Antibody Fv recognition of a Marinifilaceae protein-disulfide isomerase

The target was a protein-disulfide isomerase from Marinifilaceae, and the binder was an antibody Fv.

Target sequence: MKKIFITLLAIIATTTLFAQDDYQGSLLKNGDQIPNFSVLTLDGNEFVISDLKGKVVLINFFATWCGPCMKELPEVESQLWPKFKNENFAMISIGREHTKEQLLEFNKKKGFTFPIAPDSKREVYAKFASQYIPRNFIVDKTGKIIWQGVGFNQKELDHMMKVIQENL

Starting Fv: VH: EVQLVESGGVLVKPGGSLKLSCAASGFIFKVEVLSWVRQTPEKRLEWVATIYGRGDKIYYTDDVKGRFTVSRDNARNNLFLQMSHLRSEDTGIYYCSRDHTDGGKSFWGRGTTLTVSS VL: DIQMTQSPTSLSVSVGETVTITCRISENAGQFLAWYQQKEGKSPQLLVYAVEFLADGVPSRFSGSGSGTQYSLKINSLQSEDFGNYYCQHSLVNSLTFGGGTKVEIK

This is the structural model for those sequences.
Amino acid sequence: MKKIFITLLAIIATTTLFAQDDYQGSLLKNGDQIPNFSVLTLDGNEFVISDLKGKVVLINFFATWCGPCMKELPEVESQLWPKFKNENFAMISIGREHTKEQLLEFNKKKGFTFPIAPDSKREVYAKFASQYIPRNFIVDKTGKIIWQGVGFNQKELDHMMKVIQENL
Amino acid sequence: EVQLVESGGVLVKPGGSLKLSCAASGFIFKVEVLSWVRQTPEKRLEWVATIYGRGDKIYYTDDVKGRFTVSRDNARNNLFLQMSHLRSEDTGIYYCSRDHTDGGKSFWGRGTTLTVSS
Amino acid sequence: DIQMTQSPTSLSVSVGETVTITCRISENAGQFLAWYQQKEGKSPQLLVYAVEFLADGVPSRFSGSGSGTQYSLKINSLQSEDFGNYYCQHSLVNSLTFGGGTKVEIK
Repeated sequence: MKKIFITLLAIIATTTLFAQDDYQGSLLKNGDQIPNFSVLTLDGNEFVISDLKGKVVLINFFATWCGPCMKELPEVESQLWPKFKNENFAMISIGREHTKEQLLEFNKKKGFTFPIAPDSKREVYAKFASQYIPRNFIVDKTGKIIWQGVGFNQKELDHMMKVIQENL
Repeated sequence: EVQLVESGGVLVKPGGSLKLSCAASGFIFKVEVLSWVRQTPEKRLEWVATIYGRGDKIYYTDDVKGRFTVSRDNARNNLFLQMSHLRSEDTGIYYCSRDHTDGGKSFWGRGTTLTVSS
Repeated sequence: DIQMTQSPTSLSVSVGETVTITCRISENAGQFLAWYQQKEGKSPQLLVYAVEFLADGVPSRFSGSGSGTQYSLKINSLQSEDFGNYYCQHSLVNSLTFGGGTKVEIK
């Protein structure tokens, strides 16, 4: 009972530290059900968000011309993905306004191992936000958005990993 | 290629009304957040209004609330600024702006000049 | 209301000098701080976004820095094409704010 209560207090405390639900350009609030979407990964696999209930899901939006995104993705590859890839967890990085061909060439150079998919017409991104990347959403096992952020720094990455860990 | 072309700026007497237009091309207009920014004769940049892609979120600087209305026509890729009760302080160059700073790009039109003078 | 104080309001400098322009903001800007350059007769053009990242085509002699309430634009070894007006810009969910501007002109 004390351990469960301490965990709930920690989650509440971290939520209150980042309790601003108005994020620059976001169309969604924490607590909302995740919009339905599907994308094809660079490997040809279908990523269908509705099939991922029961897992914690990270949805990342980026573009190859985005300076902060190019700082974020190597840290996701080195810190976040290895920690969670074998857990009850899934992620997708979606290249806003990129074709499959552009992202294949990009990833030949970068070598990222997490799933990547194109959003060439911005149709998926437009369900989540109107502007600004990098943008991240964490979805719990019920399909509810439990965290979102825009921009990148190490504190934000640490917080994302804590939220994922606490909700596995 | 992204293009933003403002039009409709003219000389107007104080208290008058005017509608500015911005024709857009080269991007997915209906999903973009667009803004009006004006530049005073003293070269200050002043934000005027912002409208989201669906037209459901609209923000104005306090000085223009109740006098200016921003709108968009997503079928024709046009942004509008309807102005009323114009004052001499509204004089300036009005820019239509698509702010894509998260990707290292920002697109401003060339502006249209409004002069409010008797 | 966000208050932004940009300094200096003007600079008279020679080609080859290093210039620093400062923007102080009444609240933490986070990553929503940008710098614009406006040359005579032109519309503003983005130089720096997200505090420190150069826009496409901007020379490496420009750099942005800062955190919290204070941010800077630096021009190393100023070139003749760098004369003009400079503005910092901050955005919130419901508003945009520009600094008062800095005119950089030939000494």

The site combined a charged patch (Arg96, Glu97, Arg122), a loop from Ser130 to Ile133, a helix bearing Gly67, Pro68 and Lys71, and the segments around Gln24 and Val150. Target residues are written without a prefix, while H: and L: mark the antibody's heavy and light chains, each numbered sequentially. All structures and effects on binding were computed rather than measured. Each mutant was built on and compared with the current lead, initially the starting Fv.

1. H:p.Tyr52Ala/H:p.Asp102Asn altered CDR-H2 and CDR-H3. The tyrosine had rested against Gly25 and Ser130, while the aspartate had formed a salt bridge with Arg96 and hydrogen bonds to the backbone of Tyr132 and Ile133. The pair was predicted to leave binding about the same and was not kept. In a shifted pose, H:Ala52 had no steady contact, H:Asn102 only grazed the target, and H:Arg98 paired with Glu97. Gains and losses may have cancelled.

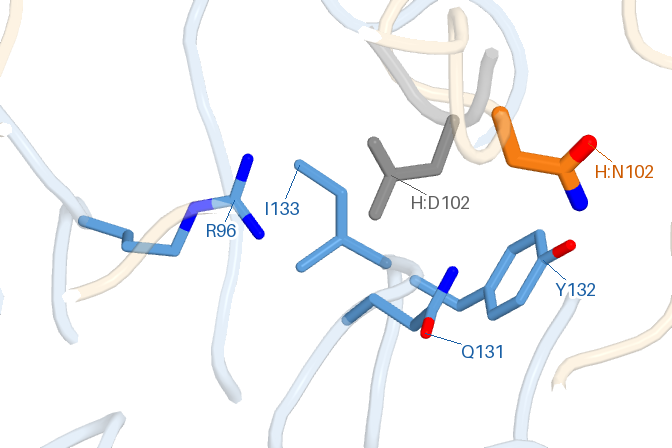
H:p.Asp102Asn is shown with the old side chain in gray, the new one in orange, and target residues Arg96, Gln131, Tyr132 and Ile133 in blue. Here and below, any dashes link polar atoms that lie close in one sampled model; a bond that most other predictions lack is treated as absent in the text.

2. L:p.Tyr49Gln replaced a framework tyrosine that had hydrogen-bonded to the backbone of Gly67. It was predicted to destabilize the complex severely. No reliable pose emerged, so new contacts could not be assigned. Glutamine can also donate hydrogen bonds, but perhaps lacked the reach and rigidity of the ring.

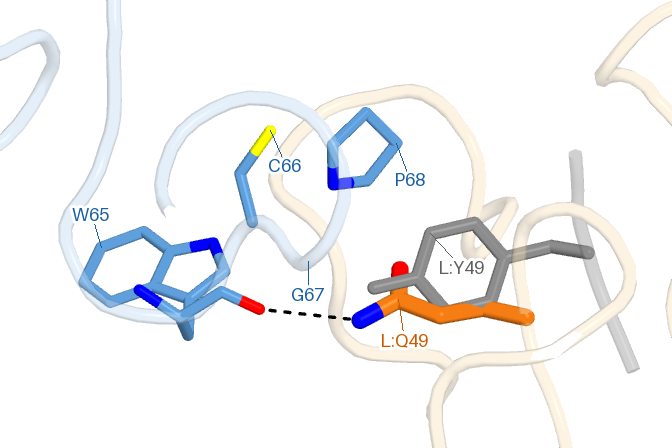
L:p.Tyr49Gln is shown with Trp65, Cys66, Gly67 and Pro68.

3. H:p.Asp102Pro removed the carboxylate that had engaged Arg96 and the backbone of Tyr132 and Ile133. This substitution was predicted to diminish binding. Proline retained only a contact with Tyr132. Besides giving up the polar interactions, it may have constrained CDR-H3 unfavorably through its cyclic backbone.

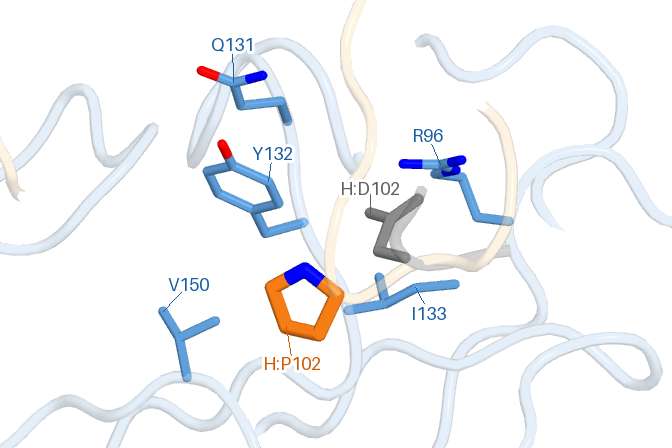
H:p.Asp102Pro appears beside Arg96, Gln131, Tyr132, Ile133 and Val150.

4. H:p.Tyr52Ser removed the ring that had lain against Gly25 and Ser130. The mutant was predicted to boost binding and became the current lead. Serine made no steady contact, but L:Leu92 met Tyr23, L:Val93 formed a main-chain hydrogen bond with it, and L:Gln31 bonded to the Ile133 backbone. Hydrogen bonds to Ser26 and Gln24 were lost. Less bulk probably let the Fv settle differently, bringing CDR-L3 against Tyr23.

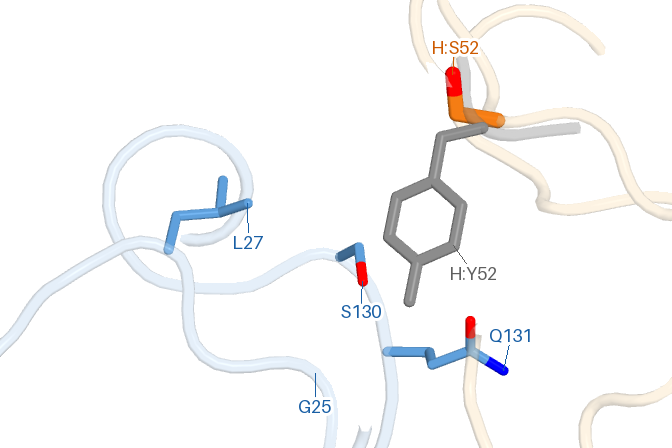
H:p.Tyr52Ser is drawn with Gly25, Leu27, Ser130 and Gln131.

5. H:p.Asp102Leu put a hydrophobic side chain in place of the aspartate bonded to Arg96, Tyr132 and Ile133. It was predicted to be harmless but offered no clear gain, so the current lead stood. Leucine lay against Tyr132, while H:Arg98 gained a salt bridge with Glu97 and approached the like-charged Arg122. The aspartate's polar bonds thus seemed replaceable, suggesting that proline's drawback in mutant 3 had been conformational.

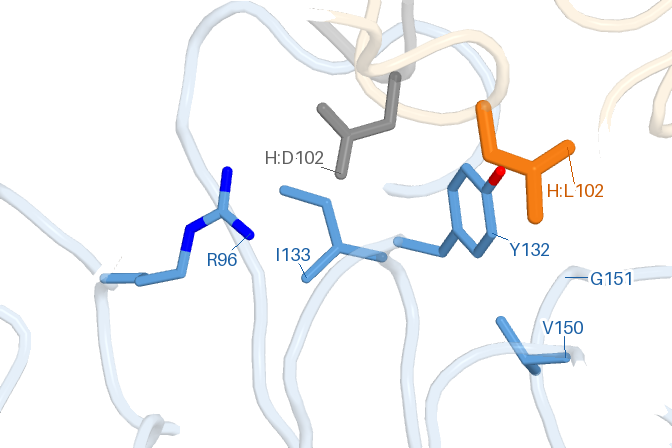
H:p.Asp102Leu is shown among Arg96, Tyr132, Ile133, Val150 and Gly151.

6. H:p.His100Glu/H:p.Asp102Leu changed a histidine that had hydrogen-bonded to Arg96, along with the aspartate paired with the same arginine. The combination was predicted to stabilize the complex and became the current lead, retaining H:Ser52. H:Glu100 formed a salt bridge with Arg96, touched Gln131 and bonded to the Tyr132 backbone, while H:Leu102 leaned on Tyr132. Because leucine alone had been neutral, the gain probably came from glutamate taking over the acidic role at a better position, although it was never tested without the leucine.

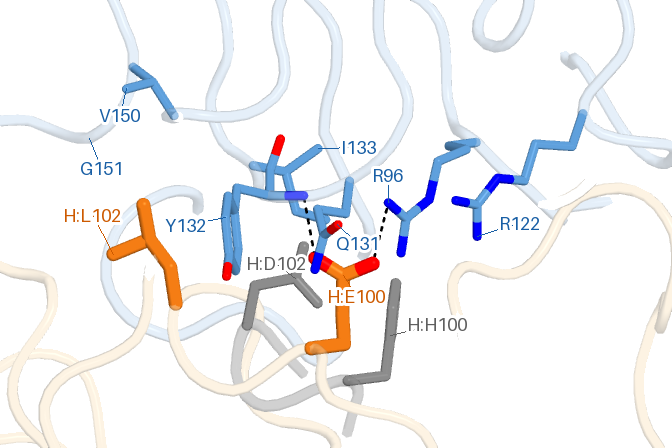
H:p.His100Glu/H:p.Asp102Leu appears with Arg96, Arg122, Gln131, Tyr132 and Ile133.

7. H:p.Leu102Lys introduced a positive charge where leucine had contacted Tyr132. Binding was predicted to diminish sharply. The lysine left Tyr132 and formed a salt bridge with Glu97. That ion pair apparently did not repay the lost packing or the cost of another cation near an arginine-rich patch.

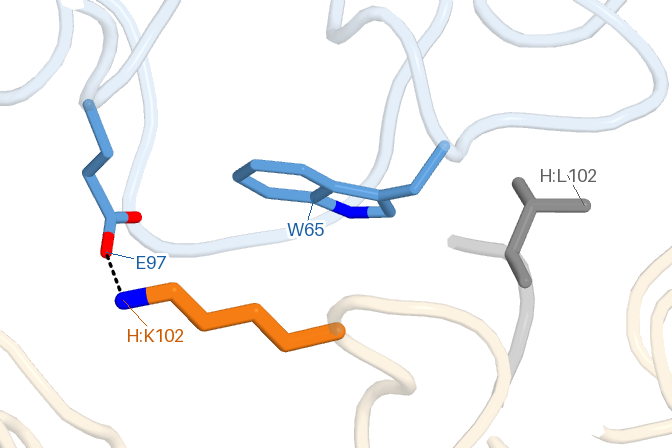
H:p.Leu102Lys is shown with Trp65 and Glu97, the old binder superimposed on the new pose.

8. H:p.Arg98Tyr replaced an arginine that had paired with Glu97 while lying close to Arg96 and Arg122. The substitution was predicted to be harmful. Tyrosine only brushed Arg96, and H:Asp99 lost a hydrogen bond to Tyr132. The salt bridge seemed to be worth more than relief from the neighboring positive charges.

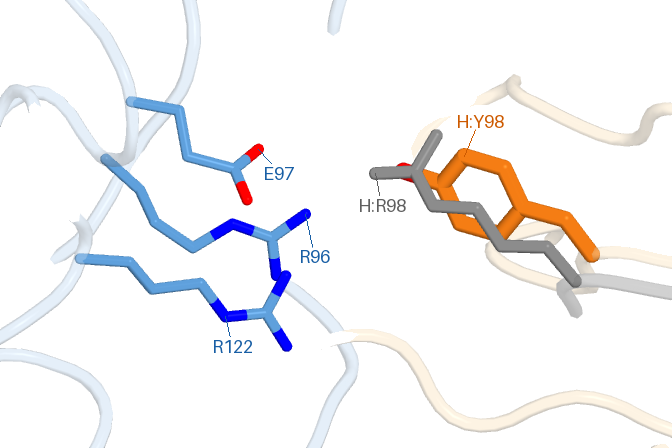
H:p.Arg98Tyr is drawn beside Arg96, Glu97 and Arg122.

9. H:p.Glu100Ser/H:p.Lys105Phe removed the glutamate engaging Arg96, Gln131 and Tyr132, together with a lysine that had lain along Trp65. This mutant was predicted to destabilize the complex greatly. Neither new residue held a steady contact, and H:Arg98 parted from Glu97, although H:Thr101 reached Cys66 and Ile133. Loss of the acid was a plausible cause, but the substitutions were not separated.

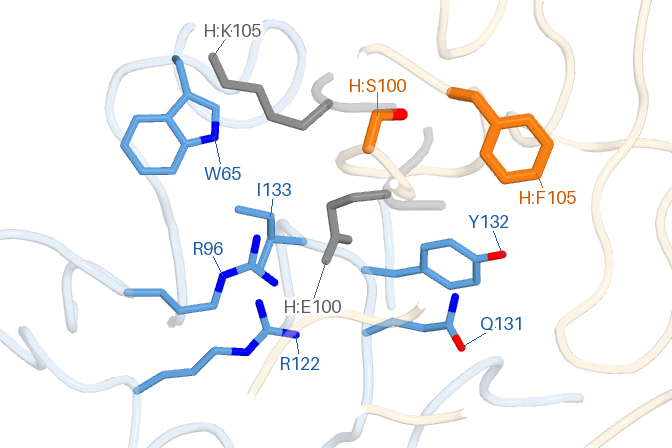
H:p.Glu100Ser/H:p.Lys105Phe appears with Trp65, Arg96, Arg122, Gln131 and Tyr132.

10. L:p.Gln31Phe/L:p.Ser91Thr changed a glutamine bonded to the Phe152 backbone and a serine in marginal contact with Tyr132. Together they were predicted to be very harmful. L:Phe31 rested on Gly151 and the L:Thr91 backbone bonded to Tyr132, but L:Phe32 lost Val150 and L:Leu92 lost Tyr23. A phenyl ring cannot replace an amide's hydrogen bond, which may explain part of the decline.

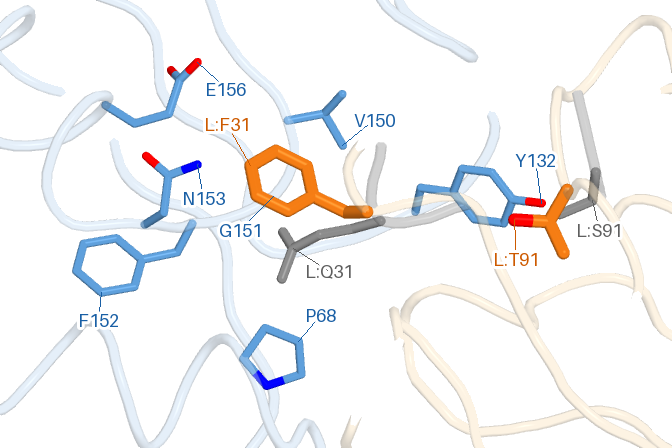
L:p.Gln31Phe/L:p.Ser91Thr is shown with Pro68, Tyr132, Val150, Gly151 and Phe152.

11. H:p.Leu102Tyr/L:p.Phe32Tyr enlarged side chains that had both touched Tyr132, the phenylalanine also meeting Gln24 and Val150. The pair was predicted to diminish binding greatly. H:Tyr102 spread across Tyr132, Ile133, Val150 and Gly151, while L:Tyr32 lacked the Val150 contact and H:Asp99 lost its bonds to Gln131 and Tyr132. The larger residues may have competed for the same space.

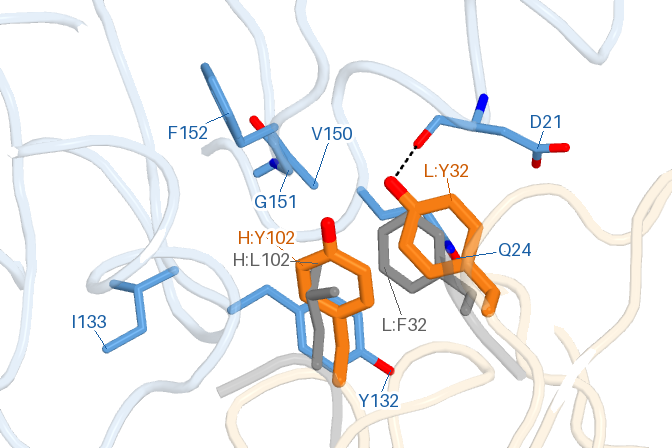
H:p.Leu102Tyr/L:p.Phe32Tyr is drawn among Gln24, Tyr132, Ile133, Val150 and Gly151.

12. L:p.Leu92Glu/L:p.Asn94Leu replaced CDR-L3 residues that had both rested against Tyr23. The complex was predicted to be strongly destabilized. L:Glu92 found no steady partner, L:Leu94 only skimmed Gln131, and the main-chain bond between L:Val93 and Tyr23 disappeared. Loosening the hold on Tyr23 was the likely cause, and either substitution could have contributed.

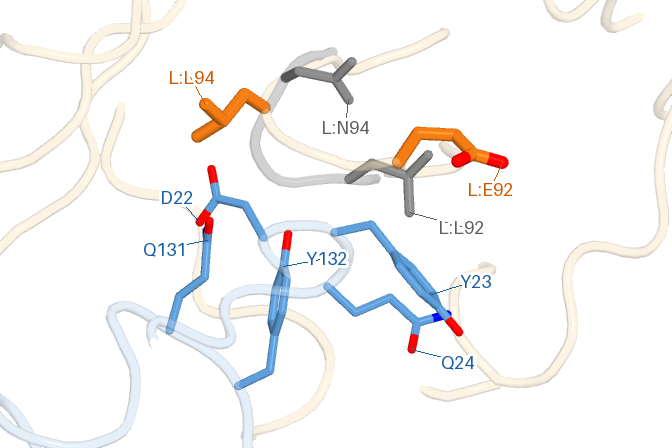
L:p.Leu92Glu/L:p.Asn94Leu appears beside Asp22, Tyr23, Gln24, Gln131 and Tyr132.

13. L:p.Phe32Leu removed the aromatic ring seated among Gln24, Tyr132 and Val150. It was predicted to diminish binding. Leucine still met Gln24 and Tyr132 but no longer Val150, suggesting that the broader ring was needed to span this surface.

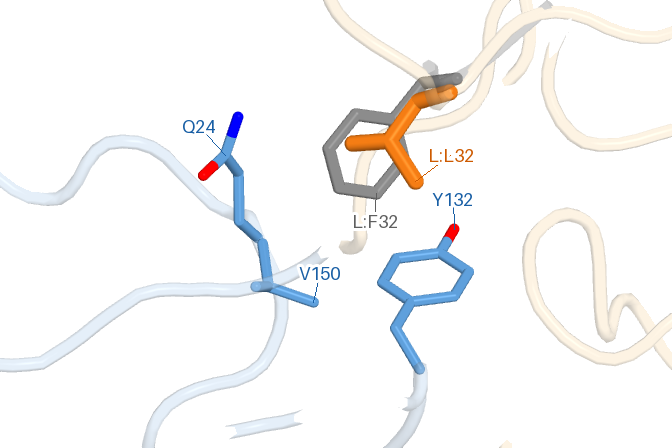
L:p.Phe32Leu is shown with Gln24, Tyr132 and Val150.

14. H:p.Arg98Leu/L:p.Ser91Pro replaced the arginine paired with Glu97 and the serine at the edge of Tyr132. This combination was predicted to be highly harmful. H:Leu98 had no lasting contact, and although the L:Pro91 backbone bonded to Tyr132, L:Phe32 lost Val150 and L:Leu92 lost Tyr23. The missing salt bridge echoed mutant 8 and the light-chain losses echoed mutant 10, so both changes may have mattered.

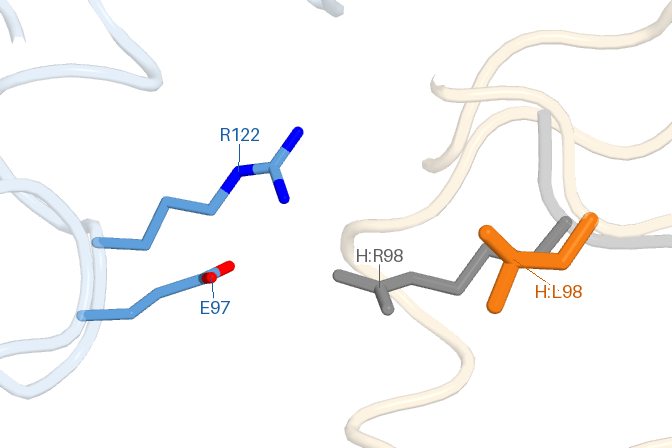
H:p.Arg98Leu is drawn with Glu97 and Arg122.

15. H:p.Tyr59Phe/L:p.Glu52Met altered a tyrosine that had scarcely reached Tyr23 and a glutamate that had formed a salt bridge with Lys71. The mutant was predicted to destabilize the complex. H:Phe59 made fuller contact with Tyr23, whereas L:Met52 had no steady partner. The lost ion pair probably outweighed the added packing.

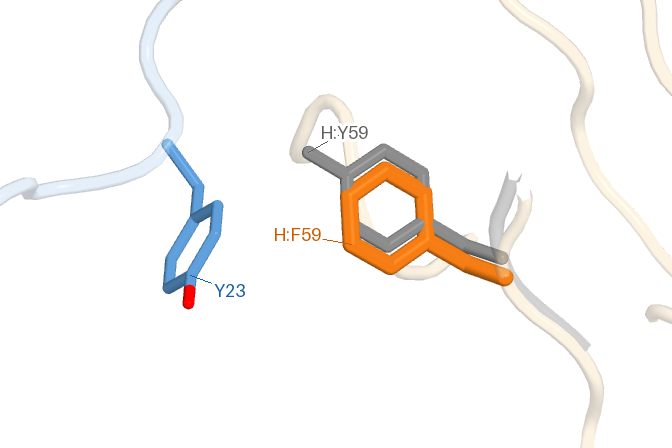
H:p.Tyr59Phe appears beside Tyr23.

16. H:p.Val33Glu/L:p.Phe53Tyr changed a valine lying against Ser130 and Gln131 and a phenylalanine covering Gly67, Pro68 and Lys71. Binding was predicted to diminish steeply. H:Glu33 hydrogen-bonded to Ser130 and L:Tyr53 kept the helix contacts, but L:Glu52 lost its salt bridge with Lys71 and CDR-L3 lost contacts with Tyr23. Either a partly buried charge or the added hydroxyl might have disturbed the fit.

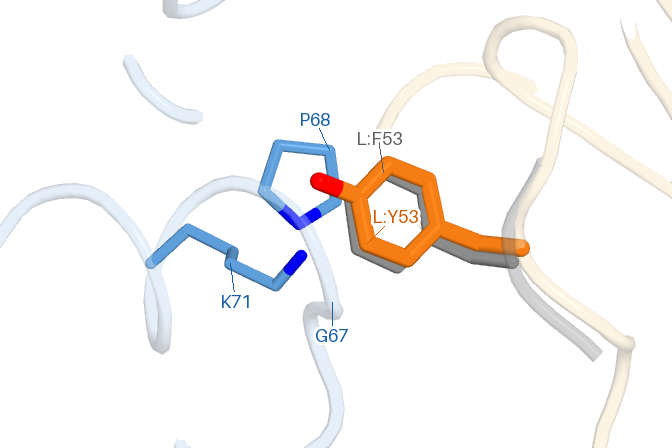
L:p.Phe53Tyr is shown against Gly67, Pro68 and Lys71.

17. H:p.Lys105Arg/L:p.Leu92Val made conservative changes to residues that had touched Trp65 and Tyr23, respectively. The pair was predicted to be harmful. Both new side chains kept those partners, and H:Leu102 additionally reached Ile133, so the contacts did not explain the result.

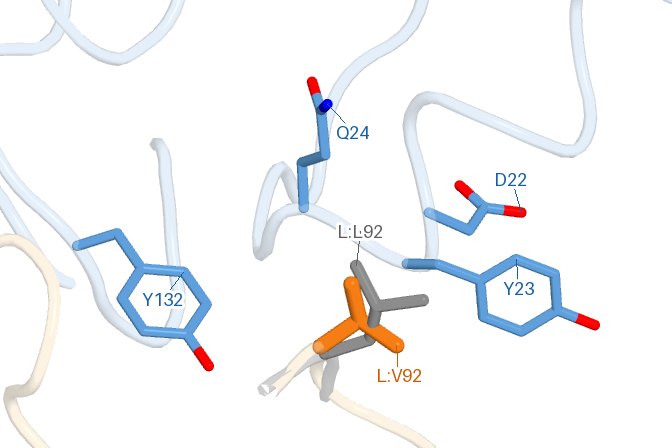
L:p.Leu92Val is drawn with Asp22, Tyr23, Gln24 and Tyr132.

The best design overall was mutant 6, carrying H:p.Tyr52Ser/H:p.His100Glu/H:p.Asp102Leu with an unchanged light chain. It was predicted to bind far better than the starting Fv, and its interface was modelled with confidence.

Final Fv: VH: EVQLVESGGVLVKPGGSLKLSCAASGFIFKVEVLSWVRQTPEKRLEWVATISGRGDKIYYTDDVKGRFTVSRDNARNNLFLQMSHLRSEDTGIYYCSRDETLGGKSFWGRGTTLTVSS VL: DIQMTQSPTSLSVSVGETVTITCRISENAGQFLAWYQQKEGKSPQLLVYAVEFLADGVPSRFSGSGSGTQYSLKINSLQSEDFGNYYCQHSLVNSLTFGGGTKVEIK

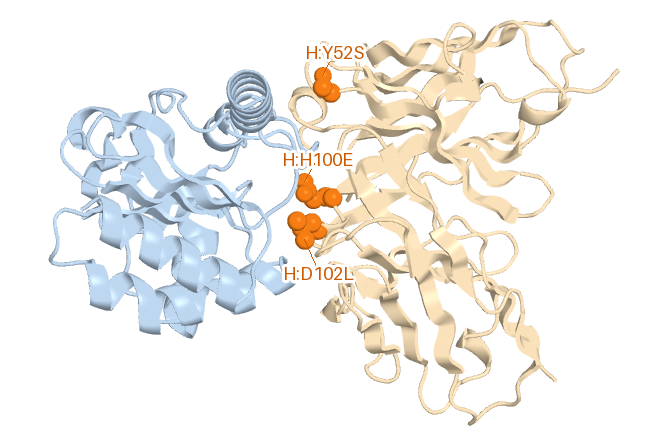
The whole final complex is shown with the target in pale blue, the binder in pale orange, and side chains that differ from the start as orange spheres.

For this target, the predictions favored a CDR-H3 that matched the charged patch, with an acid at H:100 for Arg96 and the Tyr132 backbone, and an arginine at H:98 for Glu97. With that acid in place, leucine suited H:102 against Tyr132. A small serine was preferred to tyrosine at H:52, even though it made no steady contact.

On the light chain, the predictions favored aromatic rings at L:Tyr49, beside Gly67, and at L:Phe32, spanning Gln24, Tyr132 and Val150. Paired substitutions gave less direct support for keeping L:Gln31 at the Phe152 backbone, L:Glu52 opposite Lys71, L:Leu92 through L:Asn94 around Tyr23, H:Val33 against Ser130 and Gln131, and H:Lys105 along Trp65. The predictions disfavored proline or lysine at H:102, tyrosines at H:102 and L:32 together, and uncharged replacements for H:Arg98. A new local contact seldom improved predicted binding when established contacts with Tyr23, Tyr132 or the charged residues were lost in exchange.